# A minibinder against a bacterial GIY-YIG domain-containing protein

The binder covers a largely helical patch on a bacterial GIY-YIG domain-containing protein, where a methionine and a tyrosine sit among charged and polar side chains. All structures and outcomes here are computed predictions, and none comes from an assay.

Target sequence: MAEQSWVVYLLKCGDNTLYCGVTNDLDRRLRQHNGEIKGGAKYTQARRPCELVYQEGCEDKSSAMKREYNLKQLSRIQKERLFERGA

Starting binder, 91 residues: SESLPDRLMDIFISATARSDDDPDFDFDADFRDAFLRAYRGSGLPEVLSVERVEALLDEFRDADPDEKKDYFFALLRLLEEAEEELEAAAQ

Here is the predicted structure of the unmutated complex.
């Protein structure tokens, strides 16, 4: 089922800020963010290199977007707790 | 039963999916209509006027396509803050 491929993720950017997004192809999305292929976001283009520090699988696109919304509301410290466990 | 932010998220996801499938679908008009129907029914107009929300939806419509999701999320956060104000006023 393609739906198991959806993830929400955090990148740590070159300026030490965090970027949150969702994708169904994490490898391709990371390449876009770091400029290896077309399609990156303005935020990450200005702040390369961007390193994957957290990912979480979701059932489908809807679940991933709802999780993204919630993650984006977390404080920096709360986000760090997520990827300290995943490290 | 569902919170207004959850309902609006589902409206956004559904309209986006329909827009992807149907080139004749008017995402901006459909989303605006569905959003305002849910908003007017919520009690939030008491603390955040419909006119203010309409202006924000105009900004959303005019946003760069690759930034629309983040504008929508910012609007949801504003509505969650308004819900907190309404609940506090009811204390």
């Amino acid at each position: 089922m393609a739906e198991q491929s959806w993830v929400v993720y955090l990148l740590k950017c070159g300026d030490n800020t965090l970027y949150c997004g969702v994708t169904n192809d994490l490898d391709r999305r990371l390449r876009q963010h770091n400029g290896e292929i077309k399609g990156g976001a303005k935020y990450t283009q200005a702040r390369r290199p961007c390193e994957l520090v957290y990912q979480e699988g979701c059932e489908d696109k809807s679940s991933a977007m709802k999780r993204e919304y919630n993650l984006k509301q977390l404080s920096r410290i709360q986000k760090e707790r997520l990827f300290e466990r995943g490290a | 039963s569902e919170s207004l932010p959850d309902r609006l998220m589902d409206i956004f996801i559904s309209a986006t999916a329909r827009s992807d499938d149907d080139p004749d679908f008017d995402f901006d008009a459909d989303f605006r209509d569905a959003f305002l129907r849910a908003y007017r029914g919520s009690g939030l107009p008491e603390v955040l006027s419909v006119e203010r929300v309409e202006a924000l939806l105009d900004e959303f419509r005019d946003a760069d396509p690759d930034e629309k999701k983040d504008y929508f999320f910012a609007l949801l956060r504003l509505l969650e803050e308004a819900e907190e104000e309404l609940e506090a006023a009811a204390q």

At the start, binder helix 1 lays M9, F12 and I13 against target M65, while D10 pairs with target K66. In helix 5, F73 rests against target M65, E68, Y69 and K72, and L76, R77 and E80 gather around target Y69. Binder E67, K69 and D70 form salt bridges with target K42, E68 and K72, respectively.

Each design is built on and compared with the template, meaning the best design so far. Substitutions always refer to the binder.

## 1. E67Q+K69R

With E67Q+K69R, predicted affinity is lower. Neutral glutamine at 67 gives up the salt bridge to target K42. Arginine at 69 still meets target M65 and E68, but brings its positive charge near target K72. Binder L76 also loses its backbone hydrogen bond to target Y69. Lost attraction and new repulsion could both contribute.

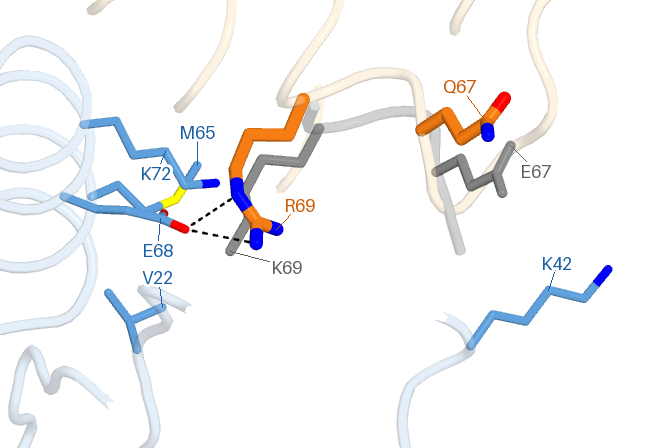
K69R and E67Q near target K42, M65, E68 and K72, with old side chains in gray, new ones in orange and target residues in blue. Each close-up shows one of several predicted models, with close polar atoms joined by dashes; the text counts only contacts that most of the models share.

## 2. L76V+E80A

L76V+E80A leaves predicted affinity about level, so the template stays. Valine still leans on target Y69, though without the backbone hydrogen bond, while alanine loses the glutamate's hydrogen bond and hardly reaches the ring. These two bonds appear dispensable here.

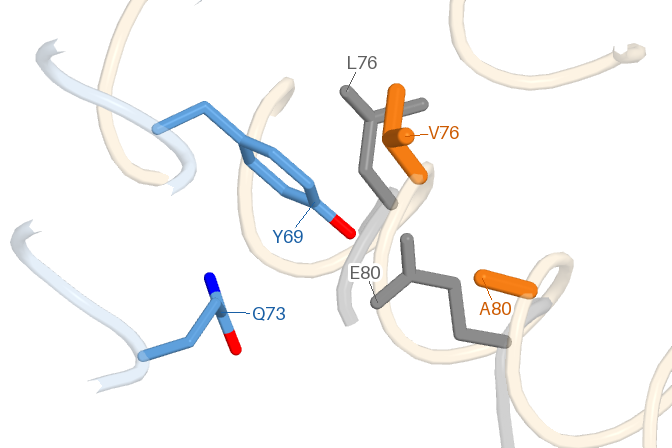
L76V and E80A beside target Y69 and Q73.

## 3. M9I+D30E

M9I+D30E comes out ahead in the prediction and becomes the template. Isoleucine touches the same target residues as methionine: M65, K66 and Y69. Nearby, binder E2 gains a salt bridge to target K66, D6 settles against that lysine, and D10 gains a hydrogen bond to target S62. The stiffer, branched side chain may seat helix 1 better, although D30E, in helix 2 and without lasting target contact, could contribute too.

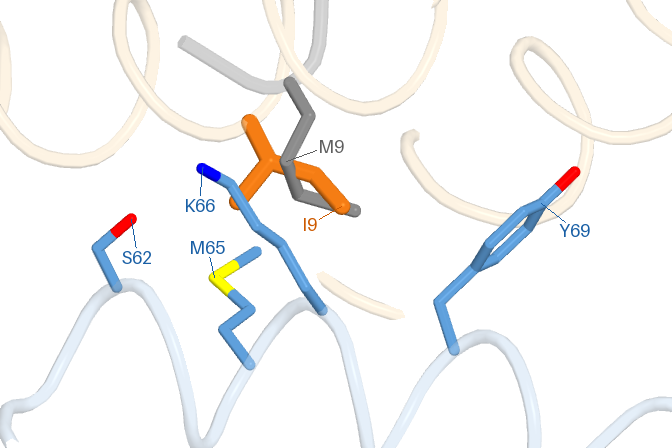
M9I with target S62, M65, K66 and Y69.

## 4. I13V+D66Y+K69F

Predicted affinity decreases sharply with I13V+D66Y+K69F, and the binder has no reliable placement. In the template, I13 touches target K61, S62 and M65, and D66 grazes target K42. Binder K69 suits its site because its carbon chain lies against target M65 while its charge pairs with E68. Phenylalanine cannot make that pairing, a plausible but unisolated cause.

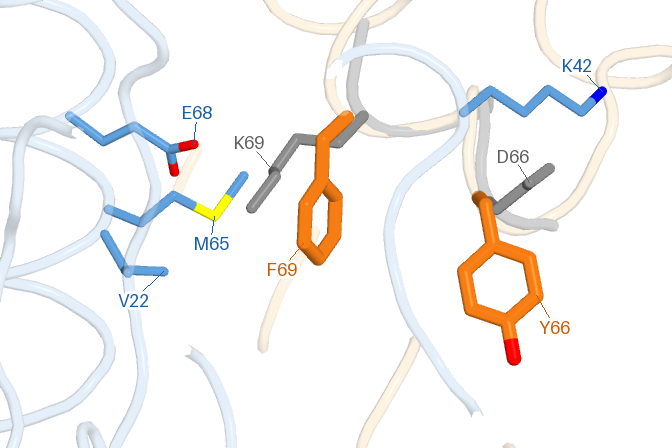
K69F and D66Y laid onto the earlier design's pose, near target K42, M65 and E68.

## 5. D6N+I9V+D66H+R77H

D6N+I9V+D66H+R77H is far inferior by the score, with no dependable binding pose. The substitutions remove negative charges beside target K66 and K42, shorten binder I9 where it meets target M65, K66 and Y69, and replace the long arginine lying along target Y69 and Q73. Weaker charge attraction and looser packing may add up.

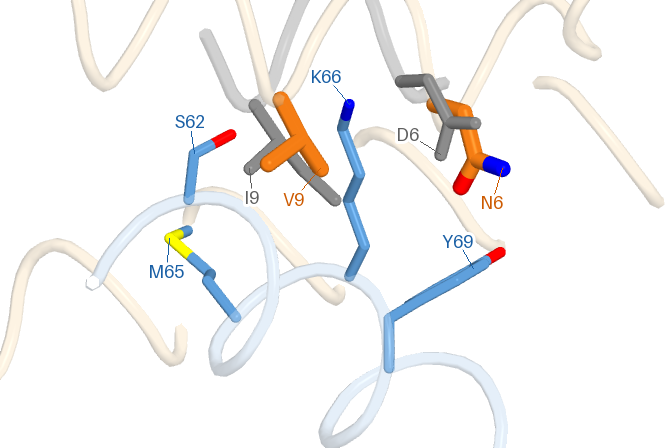
I9V and D6N with target S62, M65, K66 and Y69.

## 6. E2A+L76P+E80R

For E2A+L76P+E80R, predicted affinity is much lower and the pose is uncertain. Alanine cannot keep binder E2's salt bridge to target K66. Arginine reverses the charge of E80, which hydrogen-bonds to target Y69 and Q73 in this template. Proline tends to break helices, so it may distort helix 5 just where L76 meets target Y69.

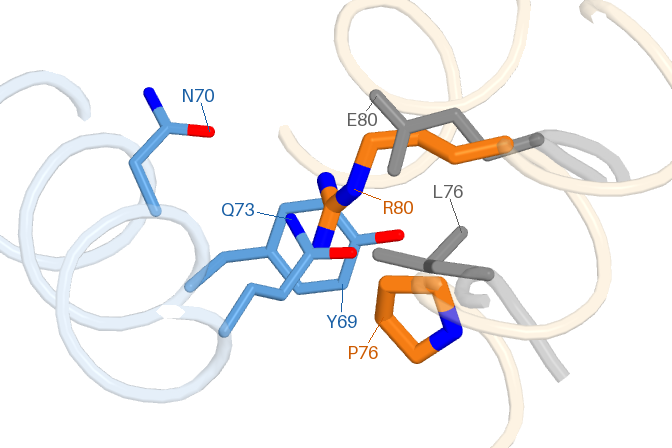
E80R and L76P overlaid on the earlier design's pose, beside target Y69, N70 and Q73.

## 7. D6S+D64E+L76A

D6S+D64E+L76A comes out far behind in the prediction, which settles on no clear pose. Serine removes a charge next to target K66, and glutamate lengthens the loop residue that pairs with target K42. Alanine at 76 may be too small to cover target Y69 as leucine and valine do, though the effects cannot be separated.

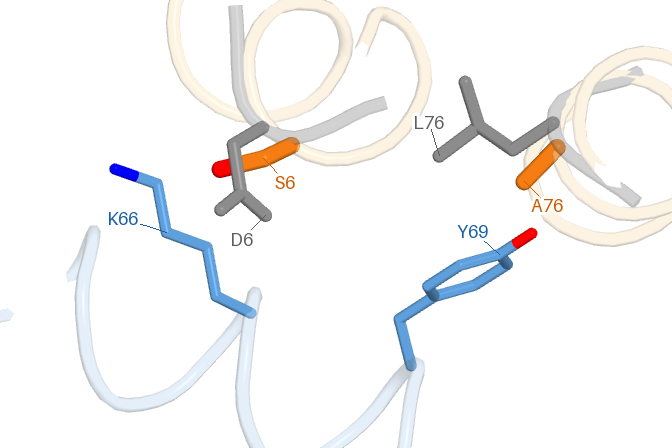
L76A and D6S placed on the earlier design's pose, with target K66 and Y69.

## 8. F12K+I13M+K69L+L76I

With F12K+I13M+K69L+L76I, predicted affinity decreases steeply and no trustworthy complex emerges. Binder F12, I13 and K69 all touch target M65 in the template, so much of its covering changes at once. Lysine puts a charge beside that nonpolar side chain, while leucine at 69 cannot pair with target E68. Both seem more disruptive than the conservative L76I beside target Y69.

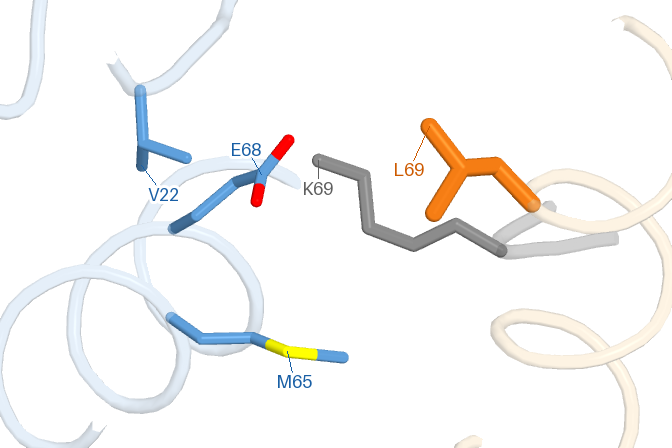
K69L laid onto the earlier design's pose, near target V22, M65 and E68.

## 9. F73M+L76E

F73M+L76E has a much lower predicted affinity and an unresolved pose. Binder F73 spans target M65, E68, Y69 and K72, and a flexible methionine probably fills that space less well than a broad ring. Glutamate at 76 also puts a charge where leucine offered a nonpolar surface to target Y69.

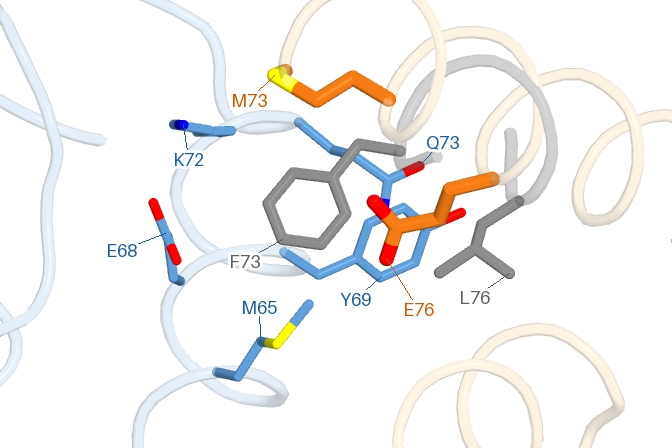
F73M and L76E overlaid on the earlier design's pose, with target M65, E68, Y69, K72 and Q73.

## 10. I13F+E80I

By the score, I13F+E80I is greatly inferior, and its docking is uncertain. Phenylalanine may be too bulky for the space against target K61, S62 and M65. Isoleucine at 80 cannot make the side-chain hydrogen bonds to target Y69 and Q73. Since design 2 tolerates alanine there, crowding at 13 is the likelier explanation.

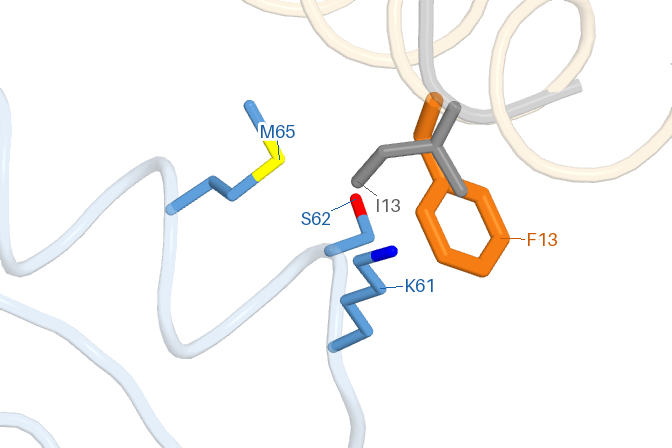
I13F facing target K61, S62 and M65.

## 11. E2Y+E67Y+F73V+L76M

Predicted affinity is far lower for E2Y+E67Y+F73V+L76M, which finds no convincing pose. The tyrosines remove negative charges near target K66 and K42, although binder E67 only brushes K42 in this template. Valine probably leaves a gap where binder F73 reached from target M65 to K72, and L76M alters the neighboring contact with target Y69.

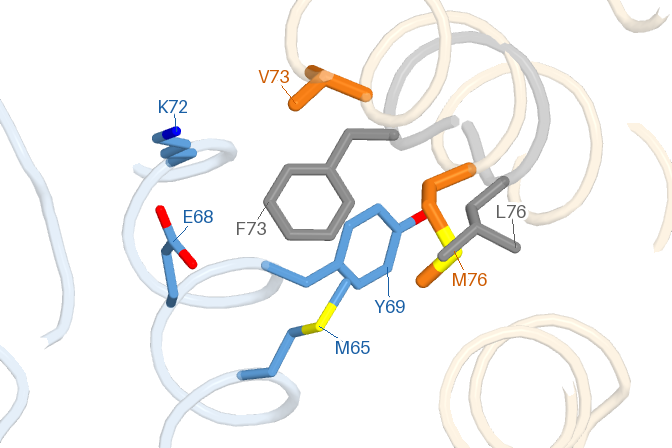
F73V and L76M placed on the earlier design's pose, with target M65, E68, Y69 and K72.

## 12. P5D+F12Q+F72Y+E80R

P5D+F12Q+F72Y+E80R falls far behind in the prediction, without a well-defined complex. In the template, binder P5 and E80 touch target Y69, while F12 and F72 touch target M65. The first pair gains or reverses a charge, and the second becomes more polar, which may suit these largely nonpolar contacts poorly.

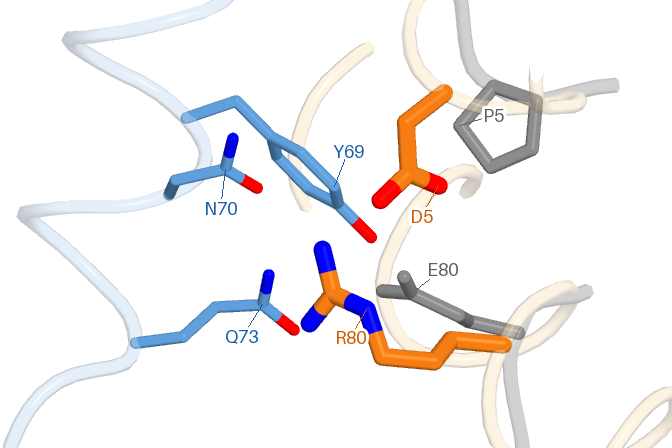
E80R and P5D laid onto the earlier design's pose, near target Y69, N70 and Q73.

## 13. F12Y+E67L+R77M

Predicted affinity is essentially unchanged by F12Y+E67L+R77M, and the template is kept. Tyrosine preserves an aromatic ring against target M65, and leucine at 67 loses only a glancing contact with target K42. Methionine lies along target Y69 and Q73 as arginine does and retains the backbone hydrogen bond to Y69. This suggests that length matters more than charge at binder position 77.

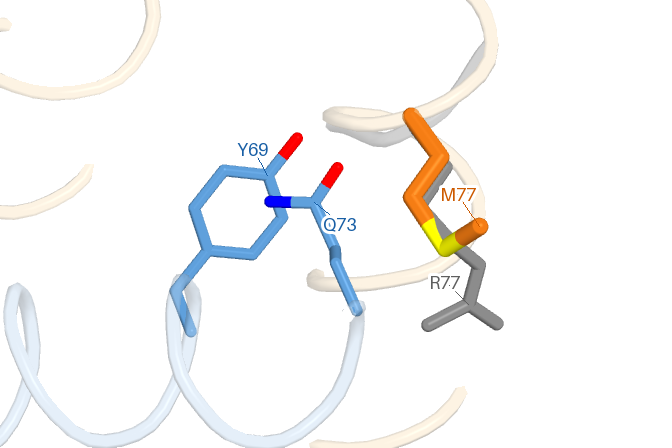
R77M beside target Y69 and Q73.

## 14. E2K+E67D+L76K+E80H

E2K+E67D+L76K+E80H decreases predicted affinity greatly and leaves the pose in doubt. Lysine at 2 turns an attraction to target K66 into a possible repulsion. L76K and E80H replace a nonpolar contact and a hydrogen-bonding partner of target Y69, while E67D shortens a marginal contact with target K42. The shift toward positive charge probably suits this lysine-rich patch badly.

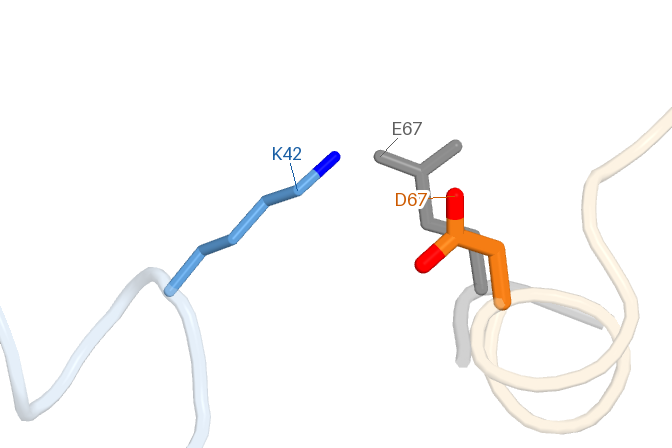
E67D overlaid on the earlier design's pose, near target K42.

## 15. I9L+F72V

I9L+F72V comes out well behind in the prediction. Leucine keeps contact with target M65 and K66 but misses Y69, and valine at 72 no longer holds against M65. Binder E2 and D6 lose their contacts with target K66, and L76 loses its backbone hydrogen bond to target Y69. Side-chain shape seems to matter here, since both replacements are still hydrophobic.

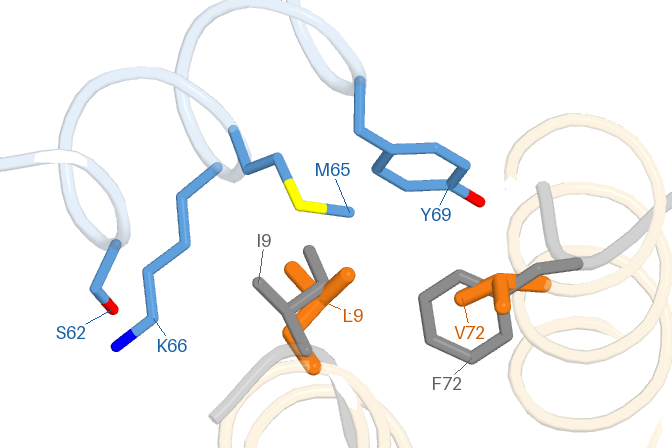
I9L and F72V with target S62, M65, K66 and Y69.

## 16. D6A+E67L+K69R+E80A

Predicted affinity is much lower with D6A+E67L+K69R+E80A. Alanine at 6 still touches target K66, and arginine at 69 still pairs with target E68, though it no longer packs against it. Alanine at 80 loses its hydrogen bonds, and binder R77 comes away from target Y69 and Q73. E67L and E80A each appear in a design that holds level, so suspicion falls on K69R, D6A or the combined loss of three acidic side chains.

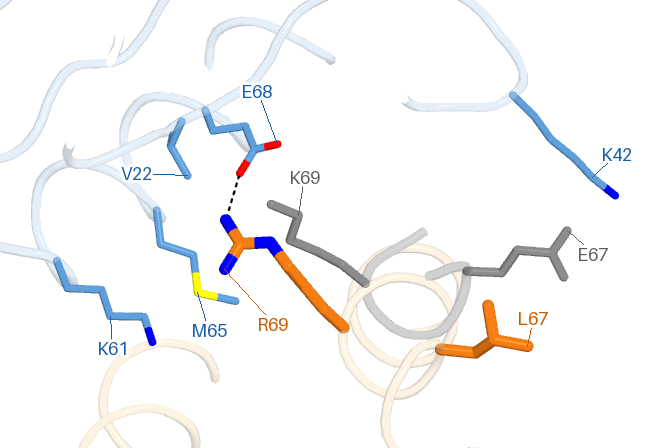
K69R and E67L near target K42, K61, M65 and E68.

## 17. F12I+K69A

F12I+K69A is markedly inferior by the score, and no pose can be trusted. Isoleucine removes an aromatic ring from target M65. Alanine removes both the carbon chain that lay against that methionine and the salt bridge to target E68. Either loss could loosen the middle of the interface.

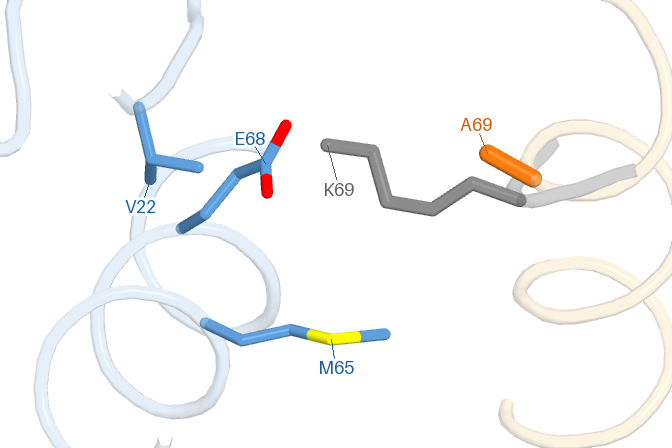
K69A laid onto the earlier design's pose, near target V22, M65 and E68.

## 18. I13V+A15V+D20E

Predicted affinity increases with I13V+A15V+D20E, which becomes the template. Valine at 13 keeps target K61 and S62 but lets go of M65. The other two substitutions, also in helix 1, make no lasting target contact, so the contacts do not explain the gain. The result does suggest that I13V alone does not account for the drop in design 4.

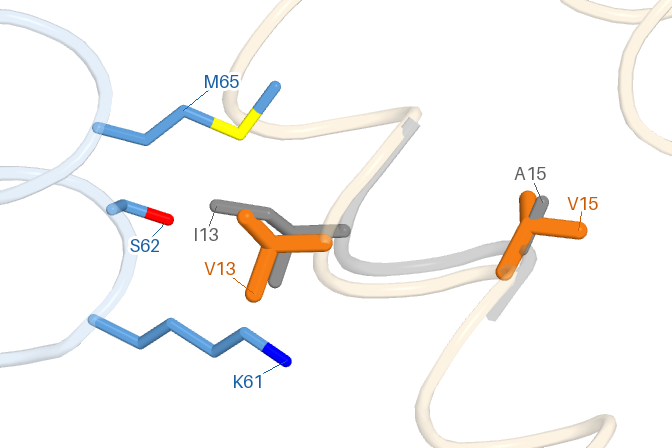
I13V and A15V with target K61, S62 and M65.

## 19. S49G+L56R+L78E+E80Q

S49G+L56R+L78E+E80Q has a higher predicted affinity and is carried forward. Glutamine keeps the hydrogen bond to target Y69 without a charge, although it packs less against the ring. Binder positions 49 (a loop), 56 (helix 4) and 78 (helix 5) have no steady contact with the target. They may act through the binder's own fold, but no single substitution can be credited.

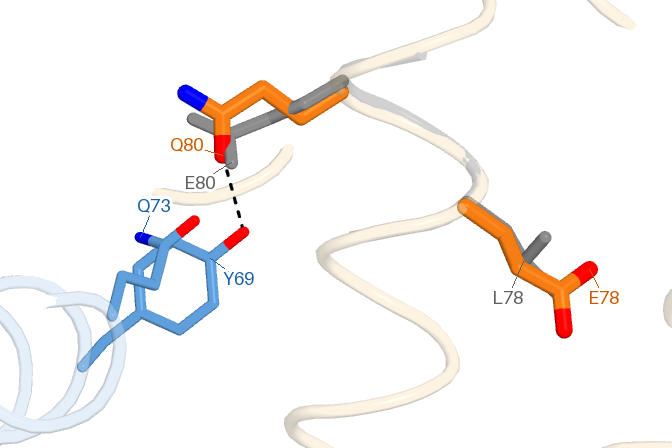
E80Q and L78E near target Y69 and Q73.

## The final design

Design 19 is the best overall, far ahead of the start in the prediction and with a confidently modelled interface. It carries M9I+D30E, I13V+A15V+D20E and S49G+L56R+L78E+E80Q.

Final sequence: SESLPDRLIDIFVSVTARSEDDPDFDFDAEFRDAFLRAYRGSGLPEVLGVERVEARLDEFRDADPDEKKDYFFALLRELQEAEEELEAAAQ

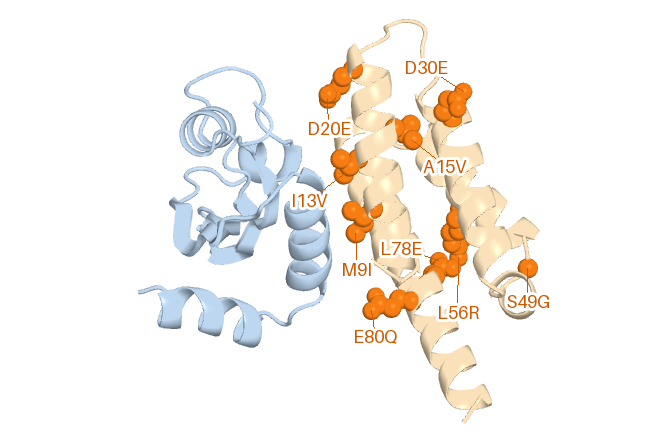
The whole final complex, with the target in pale blue, the binder in pale orange and side chains that differ from the start as orange spheres.

## What the target wants from a binder

The predictions favor close, mostly nonpolar packing around target M65 and Y69. On the binder, that means isoleucine at 9, phenylalanine at 72 and 73, and an aromatic ring at 12. Position 13 suits valine or isoleucine. Beside target Y69, they favor leucine or valine at 76 and a long side chain, arginine or methionine, at 77. Glutamine or glutamate at 80 adds a hydrogen bond, though design 2 manages without it.

Around this core, the predictions favor complementary charges. Binder D6 and D10 face target K66, D64 and D66 face target K42, and D70 pairs with target K72. Lysine at binder position 69 both touches target M65 and pairs with E68, and every design that replaces it falls behind, even with arginine.

The predictions argue against shrinking the aromatic side chains, adding bulk at 13, placing proline or a charge at 76, and making the binder more positive near the target's lysines. Every design changes several residues together, so these preferences are inferences from combinations.